Scientist: The target is an MD-2-related lipid-recognition domain-containing protein from Strigamia maritima, with this sequence: MASKTFSFFALAIIAVFIHSGHADLQYTDCGSKTGTLEKVDMIPPCVTEVCTLPSGQNVTIKLTFKSNEVAKSVTAVVHGLIGGLPFPFPLPNPNACQDSGLTCPLQASTEYQYHEELPILSSYPKLAVTIKYELVDENKEDIVCVEIPSQIK

The starting design is an 88-residue minibinder: MEARELTKEEAKEALKEFLELVETDEALSYTEEEEKFYPIPYPGPLIYLVSNGKLYIVSSEGIKEYNLKNEKEKEEAKEELKKLIEEV

Here is the predicted structure of the unmutated complex.
């Protein structure tokens, strides 16, 4: 008699192959408080679990979110987490109310699409880094918080 | 800070600022909310951070940590910073 173990192993192998097809941009919500993240996009596109950050180039980050508050101002704050240590990731334009696709004040129950360039300076070490991207309101509360596992190459 | 490459002179001055923070114990007053950091392109690629009484030096090979409250580690940090200053 064929044992139940043969059927179980066959099913497990099939399930693993089915789940290994495509990987979209992987992110974690790290504490979105007054908004709801709906979508995260990157240019160049990230199609793996770990996004490539090309040294010496800019990466475009796009955040689609719904604001659950009236926010008078929005500031973008970016860190690179390396071993859990938060290294500042300077933005050329941290004011999300200007040239970032937002119109401030943000309205409650309203969807927004934010975009900005993230410079990957050639002086940055080529290592694994998690991008922590925050949009904060005038009270320094997180509207959205996203972490994107990445590798500087 | 601007998102650009530092000149050789700017990189050397940044390293001297870190050395001064260590030598004067000013680095011990830094908290998680108050940090000093420069990406130094030469001798790059390295990242330097002073936070929570510690100096971190991050490279593609990993994280090197110096507890500045420990006199031996503080001296090692000073020696490393002096070496890096000479290499610029």
């Amino acid at each position: 008699m064929a044992s139940k173990t043969f059927s179980f192993f066959a099913l497990a192998i099939i399930a693993v192959f089915i789940h290994s097809g495509h990987a979209d941009l992987q992110y974690t919500d790290c504490g979105s408080k007054t908004g709801t993240l709906e979508k995260v996009d990157m240019i160049p596109p990230c199609v793996t679990e770990v996004c490539t950050l090309p040294s010496g180039q800019n990466v475009t980050i796009k955040l689609t979110f719904k604001s659950n508050e009236v926010a008078k101002s929005v500031t973008a704050v970016v860190h690179g987490l390396i071993g859990g240590l938060p290294f500042p990731f300077p933005l050329p334009n941290p004011n999300a109310c200007q040239d970032s696709g937002l119109t401030c004040p943000l309205q409650a129950s309203t969807e927004y699409q934010y975009h900005e360039e993230l410079p990957i300076l050639s002086s940055y070490p080529k290592l694994a880094v998690t991008i922590k991207y925050e949009l904060v309101d005038e009270n320094k509360e997180d509207i959205v918080c996203v972490e994107i596992p990445s590798q500087i190459k | 800070m601007e998102a650009r490459e530092l000149t050789k002179e700017e990189a050397k001055e940044a390293l001297k600022e870190f050395l001064e923070l260590v030598e004067t114990d000013e680095a011990l007053s830094y908290t998680e909310e108050e940090e000093k950091f420069y990406p130094i392109p030469y001798p790059g690629p390295l990242i330097y951070l002073v936070s929570n009484g510690k100096l971190y030096i991050v490279s593609s090979e990993g994280i090197k940590e110096y507890n500045l409250k420990n006199e031996k580690e503080k001296e090692e940090a000073k020696e490393e910073l002096k070496k890096l200053i000479e290499e610029v």

Where do they meet?

Colleague: At two stretches of the target. One, from Ile82 to Pro92, is largely hydrophobic and includes Leu85 and Phe87. The other, from Pro119 to Leu127, includes a loop bearing Ser122, Ser123, Tyr124 and Pro125. The binder faces them with four strands, nearby loops and its N-terminal segment. Every structure here is a model, and computation alone decides whether a mutation strengthens binding, weakens it or leaves it unchanged.

Scientist: The first trial is Pro45Asn, in a binder loop. The proline rests against the target's Pro125. What happens?

Colleague: Predicted affinity rises, and this becomes the working design. Asn45 only grazes the target's Ser123 and Pro125, but the binder's Glu5 gains a hydrogen bond to the Ser123 side chain. A more flexible, polar residue may let the binder settle against the serine loop.

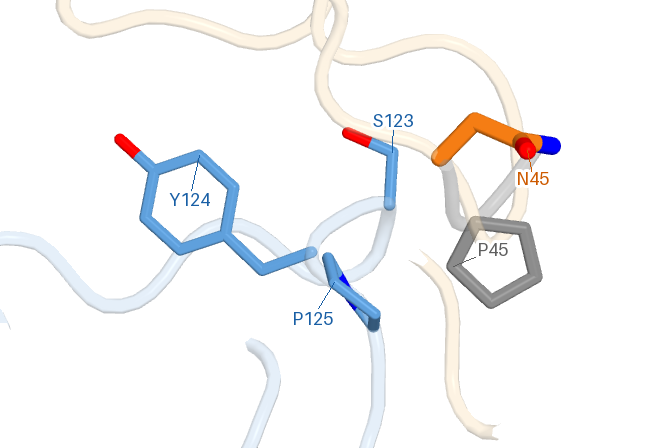
Pro45Asn near the target's Ser123, Tyr124 and Pro125, with the old side chain gray, the new one orange and target residues blue. Throughout, dashed lines are the polar contacts of just the one model drawn; the description keeps to bonds found in a majority of the models.

Scientist: What about Leu49Lys, in the binder's second strand? In the working design, that leucine has no consistent target contact.

Colleague: It scores below the working design. The lysine lies against the target's Phe87 and hydrogen-bonds to the backbone of Pro86, while the binder's Asn45 gains a bond to the target's Ser122 backbone. Placing a charge beside a hydrophobic patch probably costs more than those bonds repay.

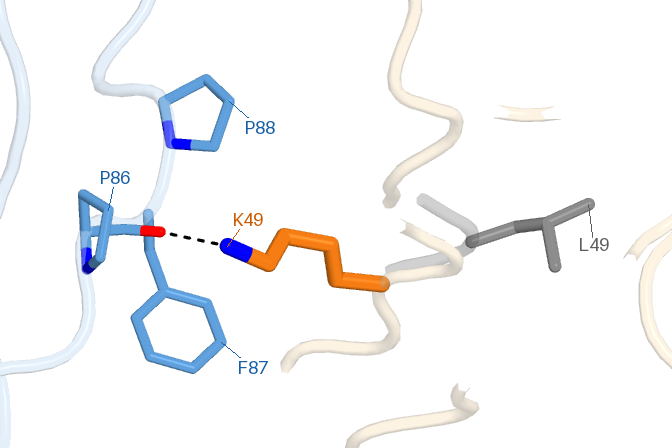
Leu49Lys beside the target's Pro86, Phe87 and Pro88.

Scientist: And Pro43His, at a binder loop position with no lasting hold on the target?

Colleague: Predicted affinity is about the same, so the proline stays. The histidine finds no partner either, although the binder's Ala3 now meets the target's Pro92.

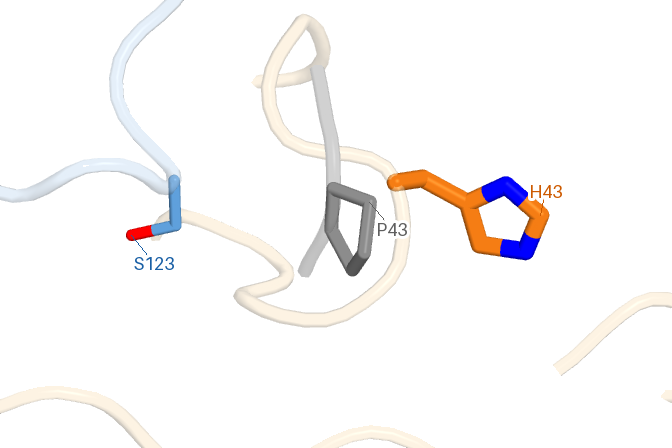
Pro43His with the target's Ser123.

Scientist: Ile63Val shortens a side chain in the binder's fourth strand that touches the target's Ile82, Leu85 and Phe87. Does that matter?

Colleague: It scores level with the working design and is not adopted. Valine loses Leu85 but keeps the other two, apparently enough to cover this patch.

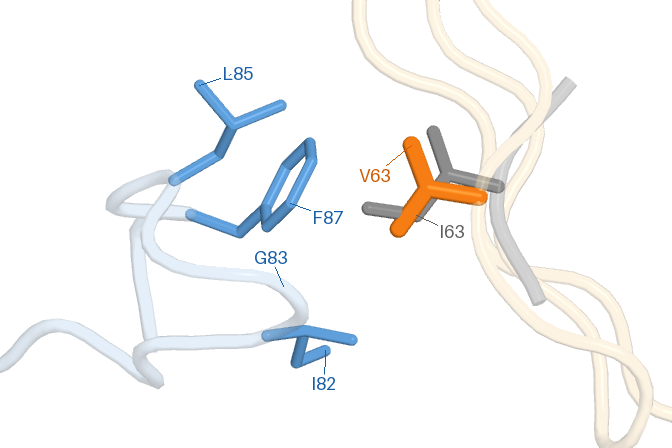
Ile63Val facing the target's Ile82, Gly83, Leu85 and Phe87.

Scientist: In the binder's third strand, Val58 sits against the target's Ile82 and Phe87. How does Val58Met fare?

Colleague: It is predicted to impair binding. Methionine keeps Ile82 and reaches Leu85, but gives up Phe87. A compact, branched side chain seems to fit here better than a long, flexible one.

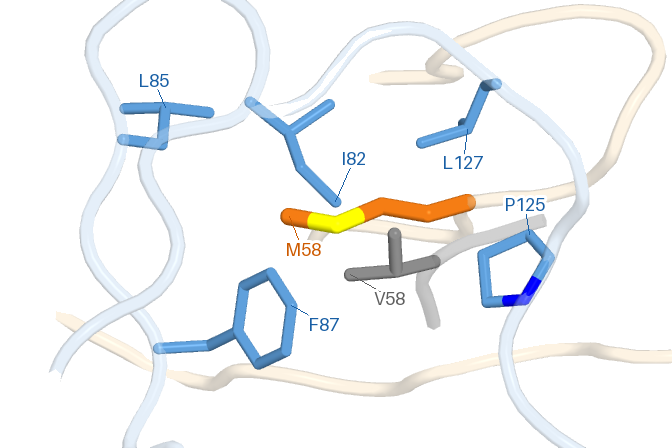
Val58Met among the target's Ile82, Leu85, Phe87, Pro125 and Leu127.

Scientist: Next is Leu46Ile + Tyr48Leu + Ile63Phe. In the binder's second strand, Leu46 touches the target's Tyr124 and Pro125, and Tyr48 its Phe87 and Pro88. Ile63 meets the target's Ile82, Leu85 and Phe87.

Colleague: Predicted affinity falls. Ile46 just brushes the target's Ser123 and Pro125, Leu48 loses contact, and Phe63 retains only Leu85. The binder's Asn45 gains a bond to the target's Ser122 backbone, but the thinner hydrophobic packing probably outweighs it. No single mutation can be blamed.

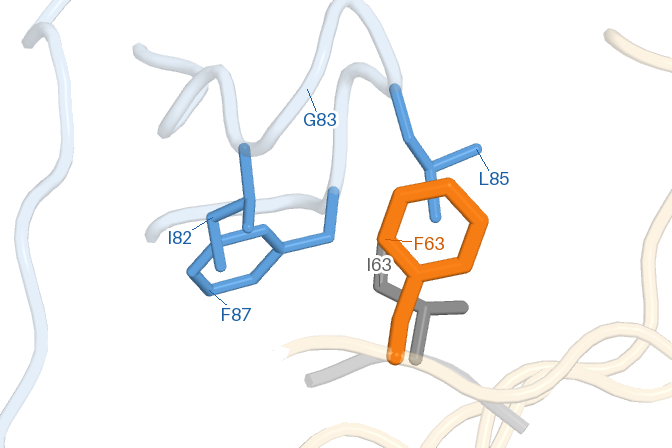
Ile63Phe with the target's Ile82, Gly83, Leu85 and Phe87.

Scientist: The binder's loop residue Ser60 skims the target's Pro125, Lys126 and Leu127. What does Ser60Ile do?

Colleague: Predicted affinity hardly moves, and serine stays. Isoleucine nestles against Leu127. The binder's Glu35 and Phe37 pick up the target's Pro88 and Pro90, respectively, and Asn45 bonds to its Ser122 backbone. Extra contacts need not mean a better design.

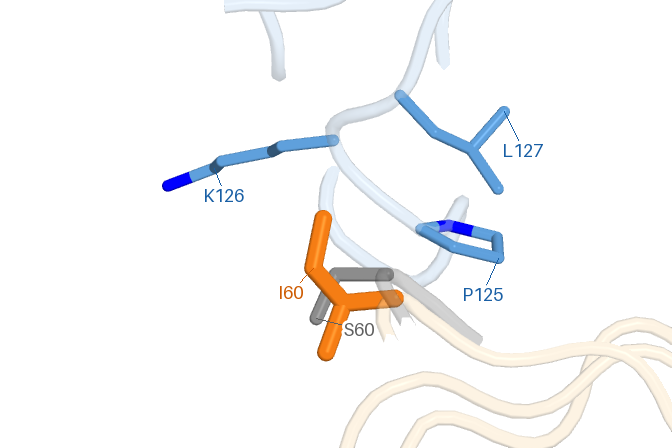
Ser60Ile next to the target's Pro125, Lys126 and Leu127.

Scientist: Now Glu5Ile, in the binder's N-terminal loop. The glutamate leans on the target's Leu121 and Ser122, and hydrogen-bonds to the Ser122 backbone and the side chains of Ser122 and Ser123.

Colleague: Predicted affinity falls sharply. Isoleucine cannot make those bonds and only grazes Leu121 and Ser122. The binder's Phe37 gains the target's Pro90, but losing the polar anchor likely dominates.

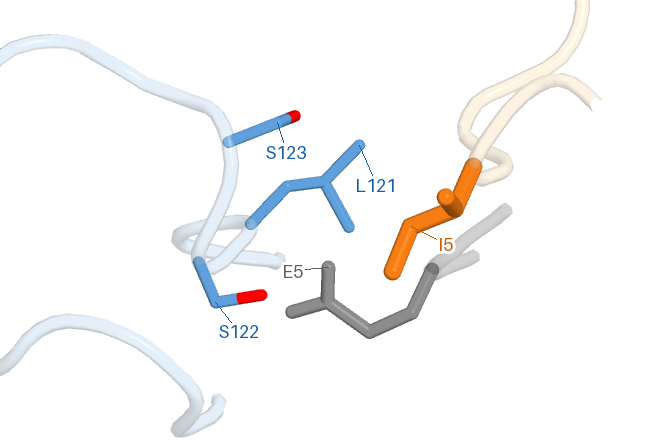
Glu5Ile at the target's Leu121, Ser122 and Ser123.

Scientist: And Glu5Asp, starting from the same glutamate and its bonds to both target serines?

Colleague: That is predicted to improve binding, and it joins the working design. Aspartate hydrogen-bonds to the backbone and side chain of both Ser122 and Ser123, and the binder's Ala3 meets the target's Pro92. Being one carbon shorter, it plausibly holds the same charge in the loop with less freedom to lose.

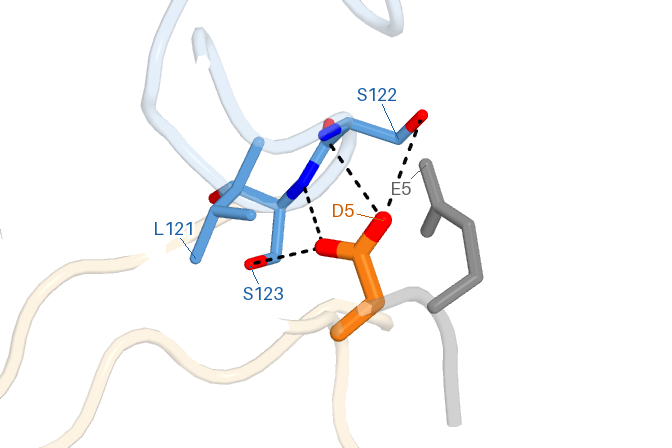
Glu5Asp at the target's Leu121, Ser122 and Ser123.

Scientist: What of Arg4Gln + Ser59Asn + Ile63Thr? The binder's Arg4, in the N-terminal loop, brushes the target's Leu121. Ser59, in the third strand, skims the target's Pro125 and Leu127, while Ile63 rests on its Ile82 and Leu85.

Colleague: The combination scores below the working design. Gln4 and Asn59 keep those faint contacts and the binder's Phe37 gains the target's Phe87, but Thr63 lets go of the target. A polar group may suit that hydrophobic patch poorly, though the other mutations could share the cost.

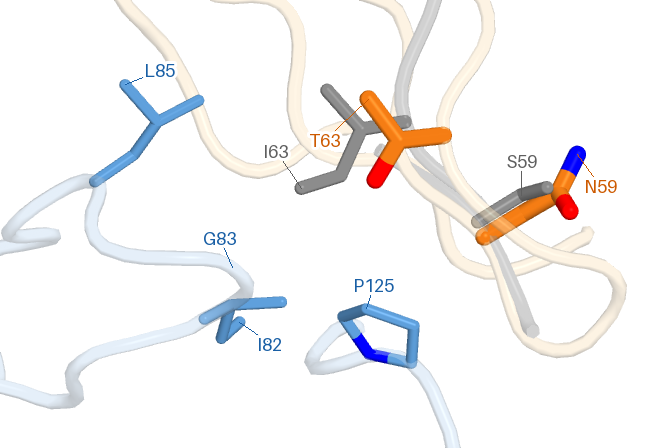
Ile63Thr and Ser59Asn with the target's Ile82, Gly83, Leu85 and Pro125.

Scientist: Phe37Asp + Pro39Asn + Pro41Leu alters the binder's first strand and the following loop. The old residues touch the target's Pro88, Tyr124 and Ser123, in that order.

Colleague: Here predicted affinity decreases. Asp37 makes no stable contact, Asn39 shifts to Pro88, and Leu41 takes over Tyr124. Trading an aromatic ring for a charge could be responsible, as could losing two prolines that stiffen the chain.

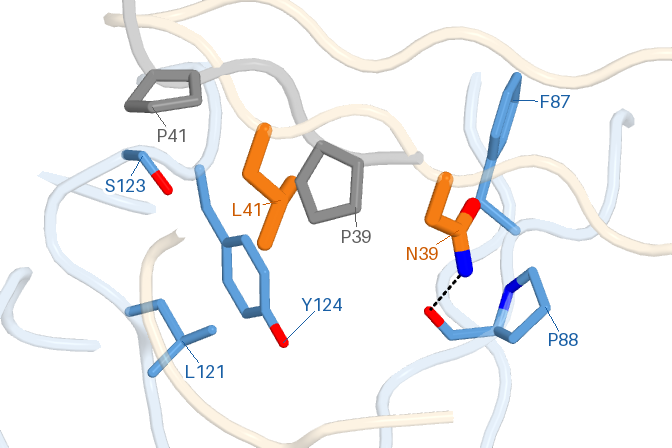
Pro39Asn and Pro41Leu near the target's Phe87, Pro88, Leu121, Ser123 and Tyr124, with the old binder laid onto the new pose.

Scientist: How about Arg4Lys? The binder's arginine has only that glancing contact with the target's Leu121.

Colleague: It is predicted to impair binding. Lysine keeps both the positive charge and the faint contact, so the contacts offer no explanation.

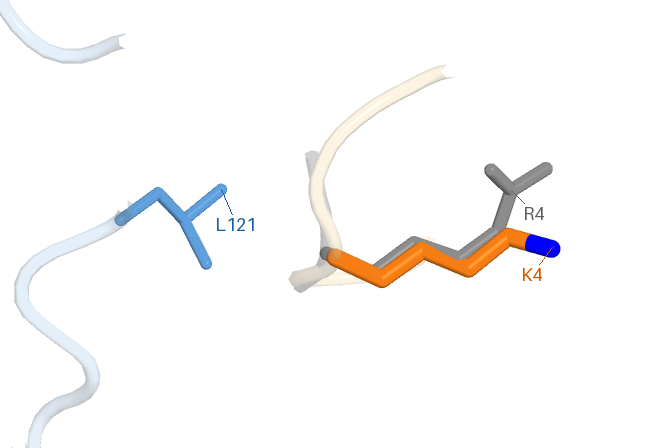
Arg4Lys beside the target's Leu121.

Scientist: Glu61Lys reverses a charge in a binder loop, where the glutamate has no regular target partner. Any effect?

Colleague: Predicted affinity is essentially unchanged, and glutamate is retained. Lysine also stays clear of the target, which probably explains the indifference.

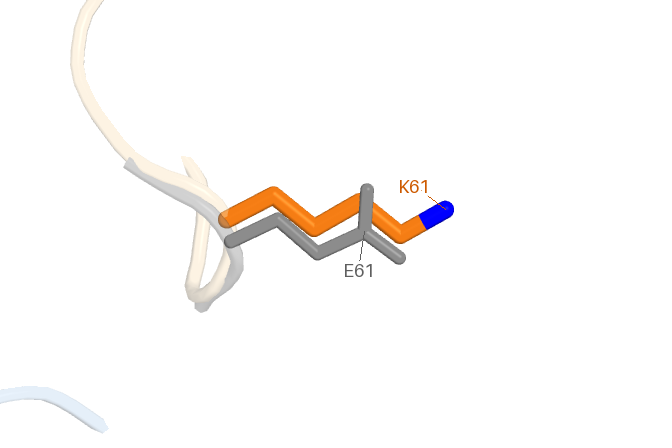
Glu61Lys, with no target residue close enough to be drawn.

Scientist: Back at the binder's Ser60, with its light touch on the target's Pro125, Lys126 and Leu127, what does Ser60Tyr give?

Colleague: It scores above the working design and replaces it. Tyrosine only skims the same three residues, but the binder's Phe37 gains the target's Phe87, and Asn45 settles against its Ser123. The benefit may be indirect, through a small shift in how the binder sits.

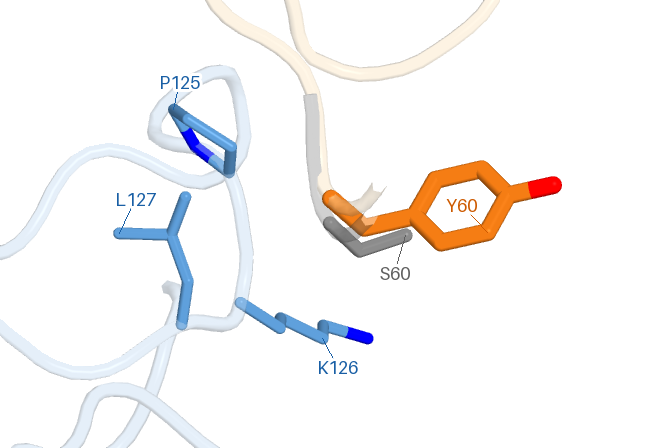
Ser60Tyr next to the target's Pro125, Lys126 and Leu127.

Scientist: Then comes Ile47Leu + Tyr48Ile + Tyr60Ser. In the binder's second strand, Ile47 touches the target's Phe87, Tyr124 and Pro125, while Tyr48 now has no consistent contact. Tyr60 skims the target's Pro125, Lys126 and Leu127.

Colleague: Predicted affinity increases, and all three are carried forward, returning position 60 to serine. Each position keeps the contacts it had, if any, and the binder's Asn45 gains a bond to the target's Ser122 backbone. Meanwhile Asp5 loses its bond to the target's Ser122 side chain, Pro39 leaves its Leu121, and Leu46 loses a backbone-to-backbone bond with its Ser123. The contacts don't account for the gain. The strand may fit better, but neither of its mutations is tested alone.

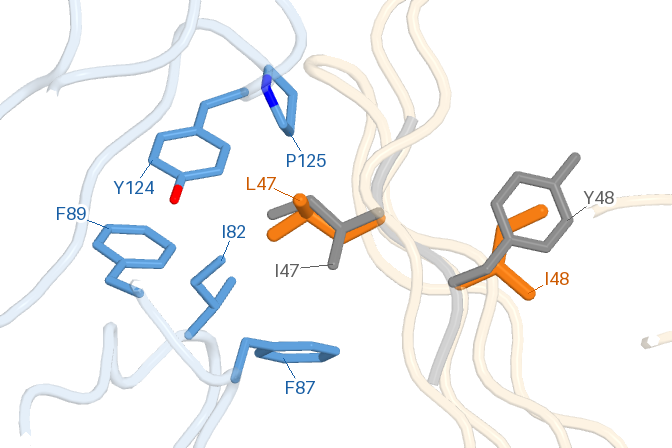
Ile47Leu and Tyr48Ile with the target's Ile82, Phe87, Phe89, Tyr124 and Pro125.

Scientist: What about Asp5Asn? The binder's aspartate lies against the target's Leu121 and Ser122, bonding to both serine backbones and the Ser123 side chain.

Colleague: Predicted affinity falls. Asparagine hydrogen-bonds to the backbone and side chain of both serines, but loses the close packing. The negative charge probably matters too, since a carboxylate accepts stronger hydrogen bonds than a neutral amide.

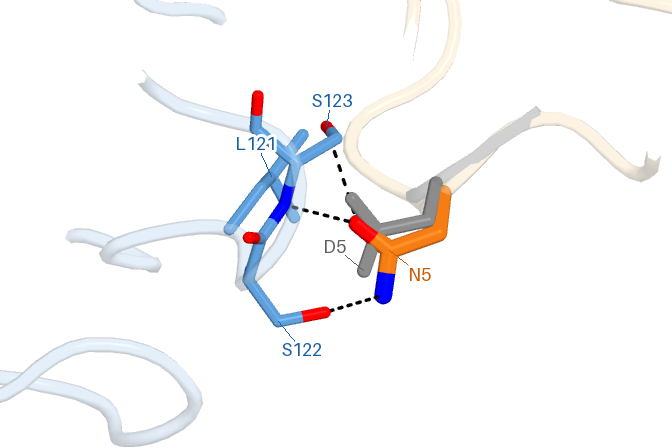
Asp5Asn at the target's Leu121, Ser122 and Ser123.

Scientist: And Arg4Met, where the binder's arginine still just brushes the target's Leu121?

Colleague: It scores far below the working design. Methionine brushes Leu121 too, and the binder's Asp5 regains its bond to the target's Ser122 side chain. However, the binder's Ala3 leaves the target's Pro90 and Leu91 and picks up Pro119. Since lysine also falls short, arginine itself may help position this segment, though no direct contact shows how.

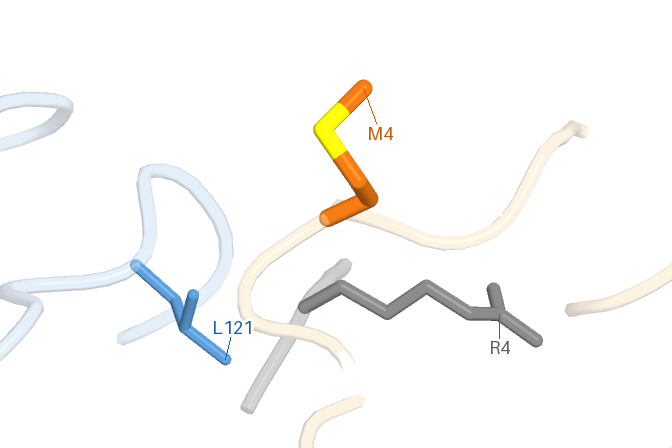
Arg4Met beside the target's Leu121.

Scientist: The binder's Ala3, in the same loop, tucks against the target's Pro90, Leu91 and Pro92. What does Ala3Glu do?

Colleague: Predicted affinity decreases steeply. Glutamate keeps both prolines but loses Leu91, while the binder's Glu35 gains the target's Pro88. A larger, charged side chain likely fits this nonpolar spot badly.

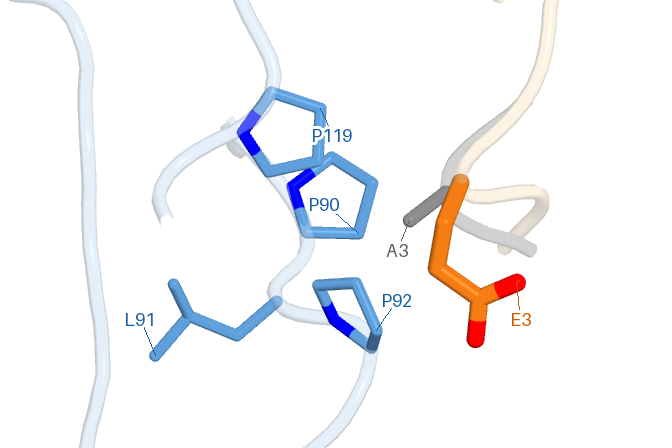
Ala3Glu among the target's Pro90, Leu91, Pro92 and Pro119.

Scientist: Which design comes out best overall?

Colleague: The one with Glu5Asp + Pro45Asn + Ile47Leu + Tyr48Ile. It scores far above the start, and its interface is predicted with confidence. Its sequence is: MEARDLTKEEAKEALKEFLELVETDEALSYTEEEEKFYPIPYPGNLLILVSNGKLYIVSSEGIKEYNLKNEKEKEEAKEELKKLIEEV

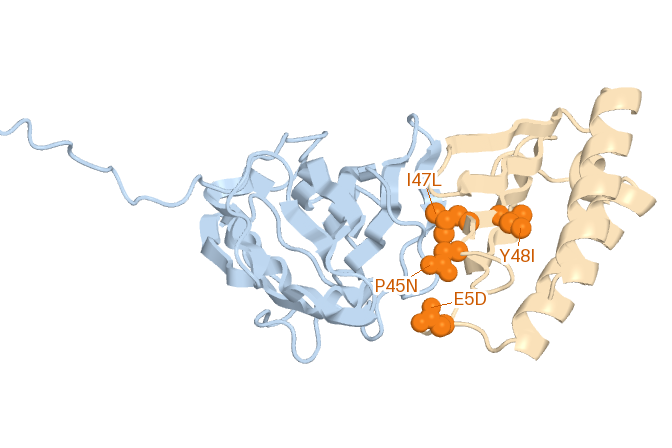
The whole final complex, with the target pale blue, the binder pale orange and side chains that differ from the start as orange spheres.

Scientist: So what does this target want from a binder?

Colleague: The predictions favor a polar anchor beside a hydrophobic face. For the target's Ser122 and Ser123, they favor a short carboxylate at binder position 5, supported by asparagine at 45. Nearby, they favor a small alanine at 3, against the target's Pro90 to Pro92, and arginine at 4.

On the binder's strands, Phe37, Leu47, Leu49, Tyr56, Val58 and Ile63 cover the target's Ile82, Leu85, Phe87 and Pro88. Leu47 also reaches the target's Tyr124 and Pro125, and the binder's Pro39 and Pro41 meet its Tyr124 and Ser123. The models favor keeping this face hydrophobic, with compact, branched side chains at 58 and 63. Binder positions 43, 60 and 61 look more tolerant.

They disfavor removing the charge at 5, replacing Arg4, lengthening Val58, or putting a charge at 3 or 49, even one that brings a new hydrogen bond.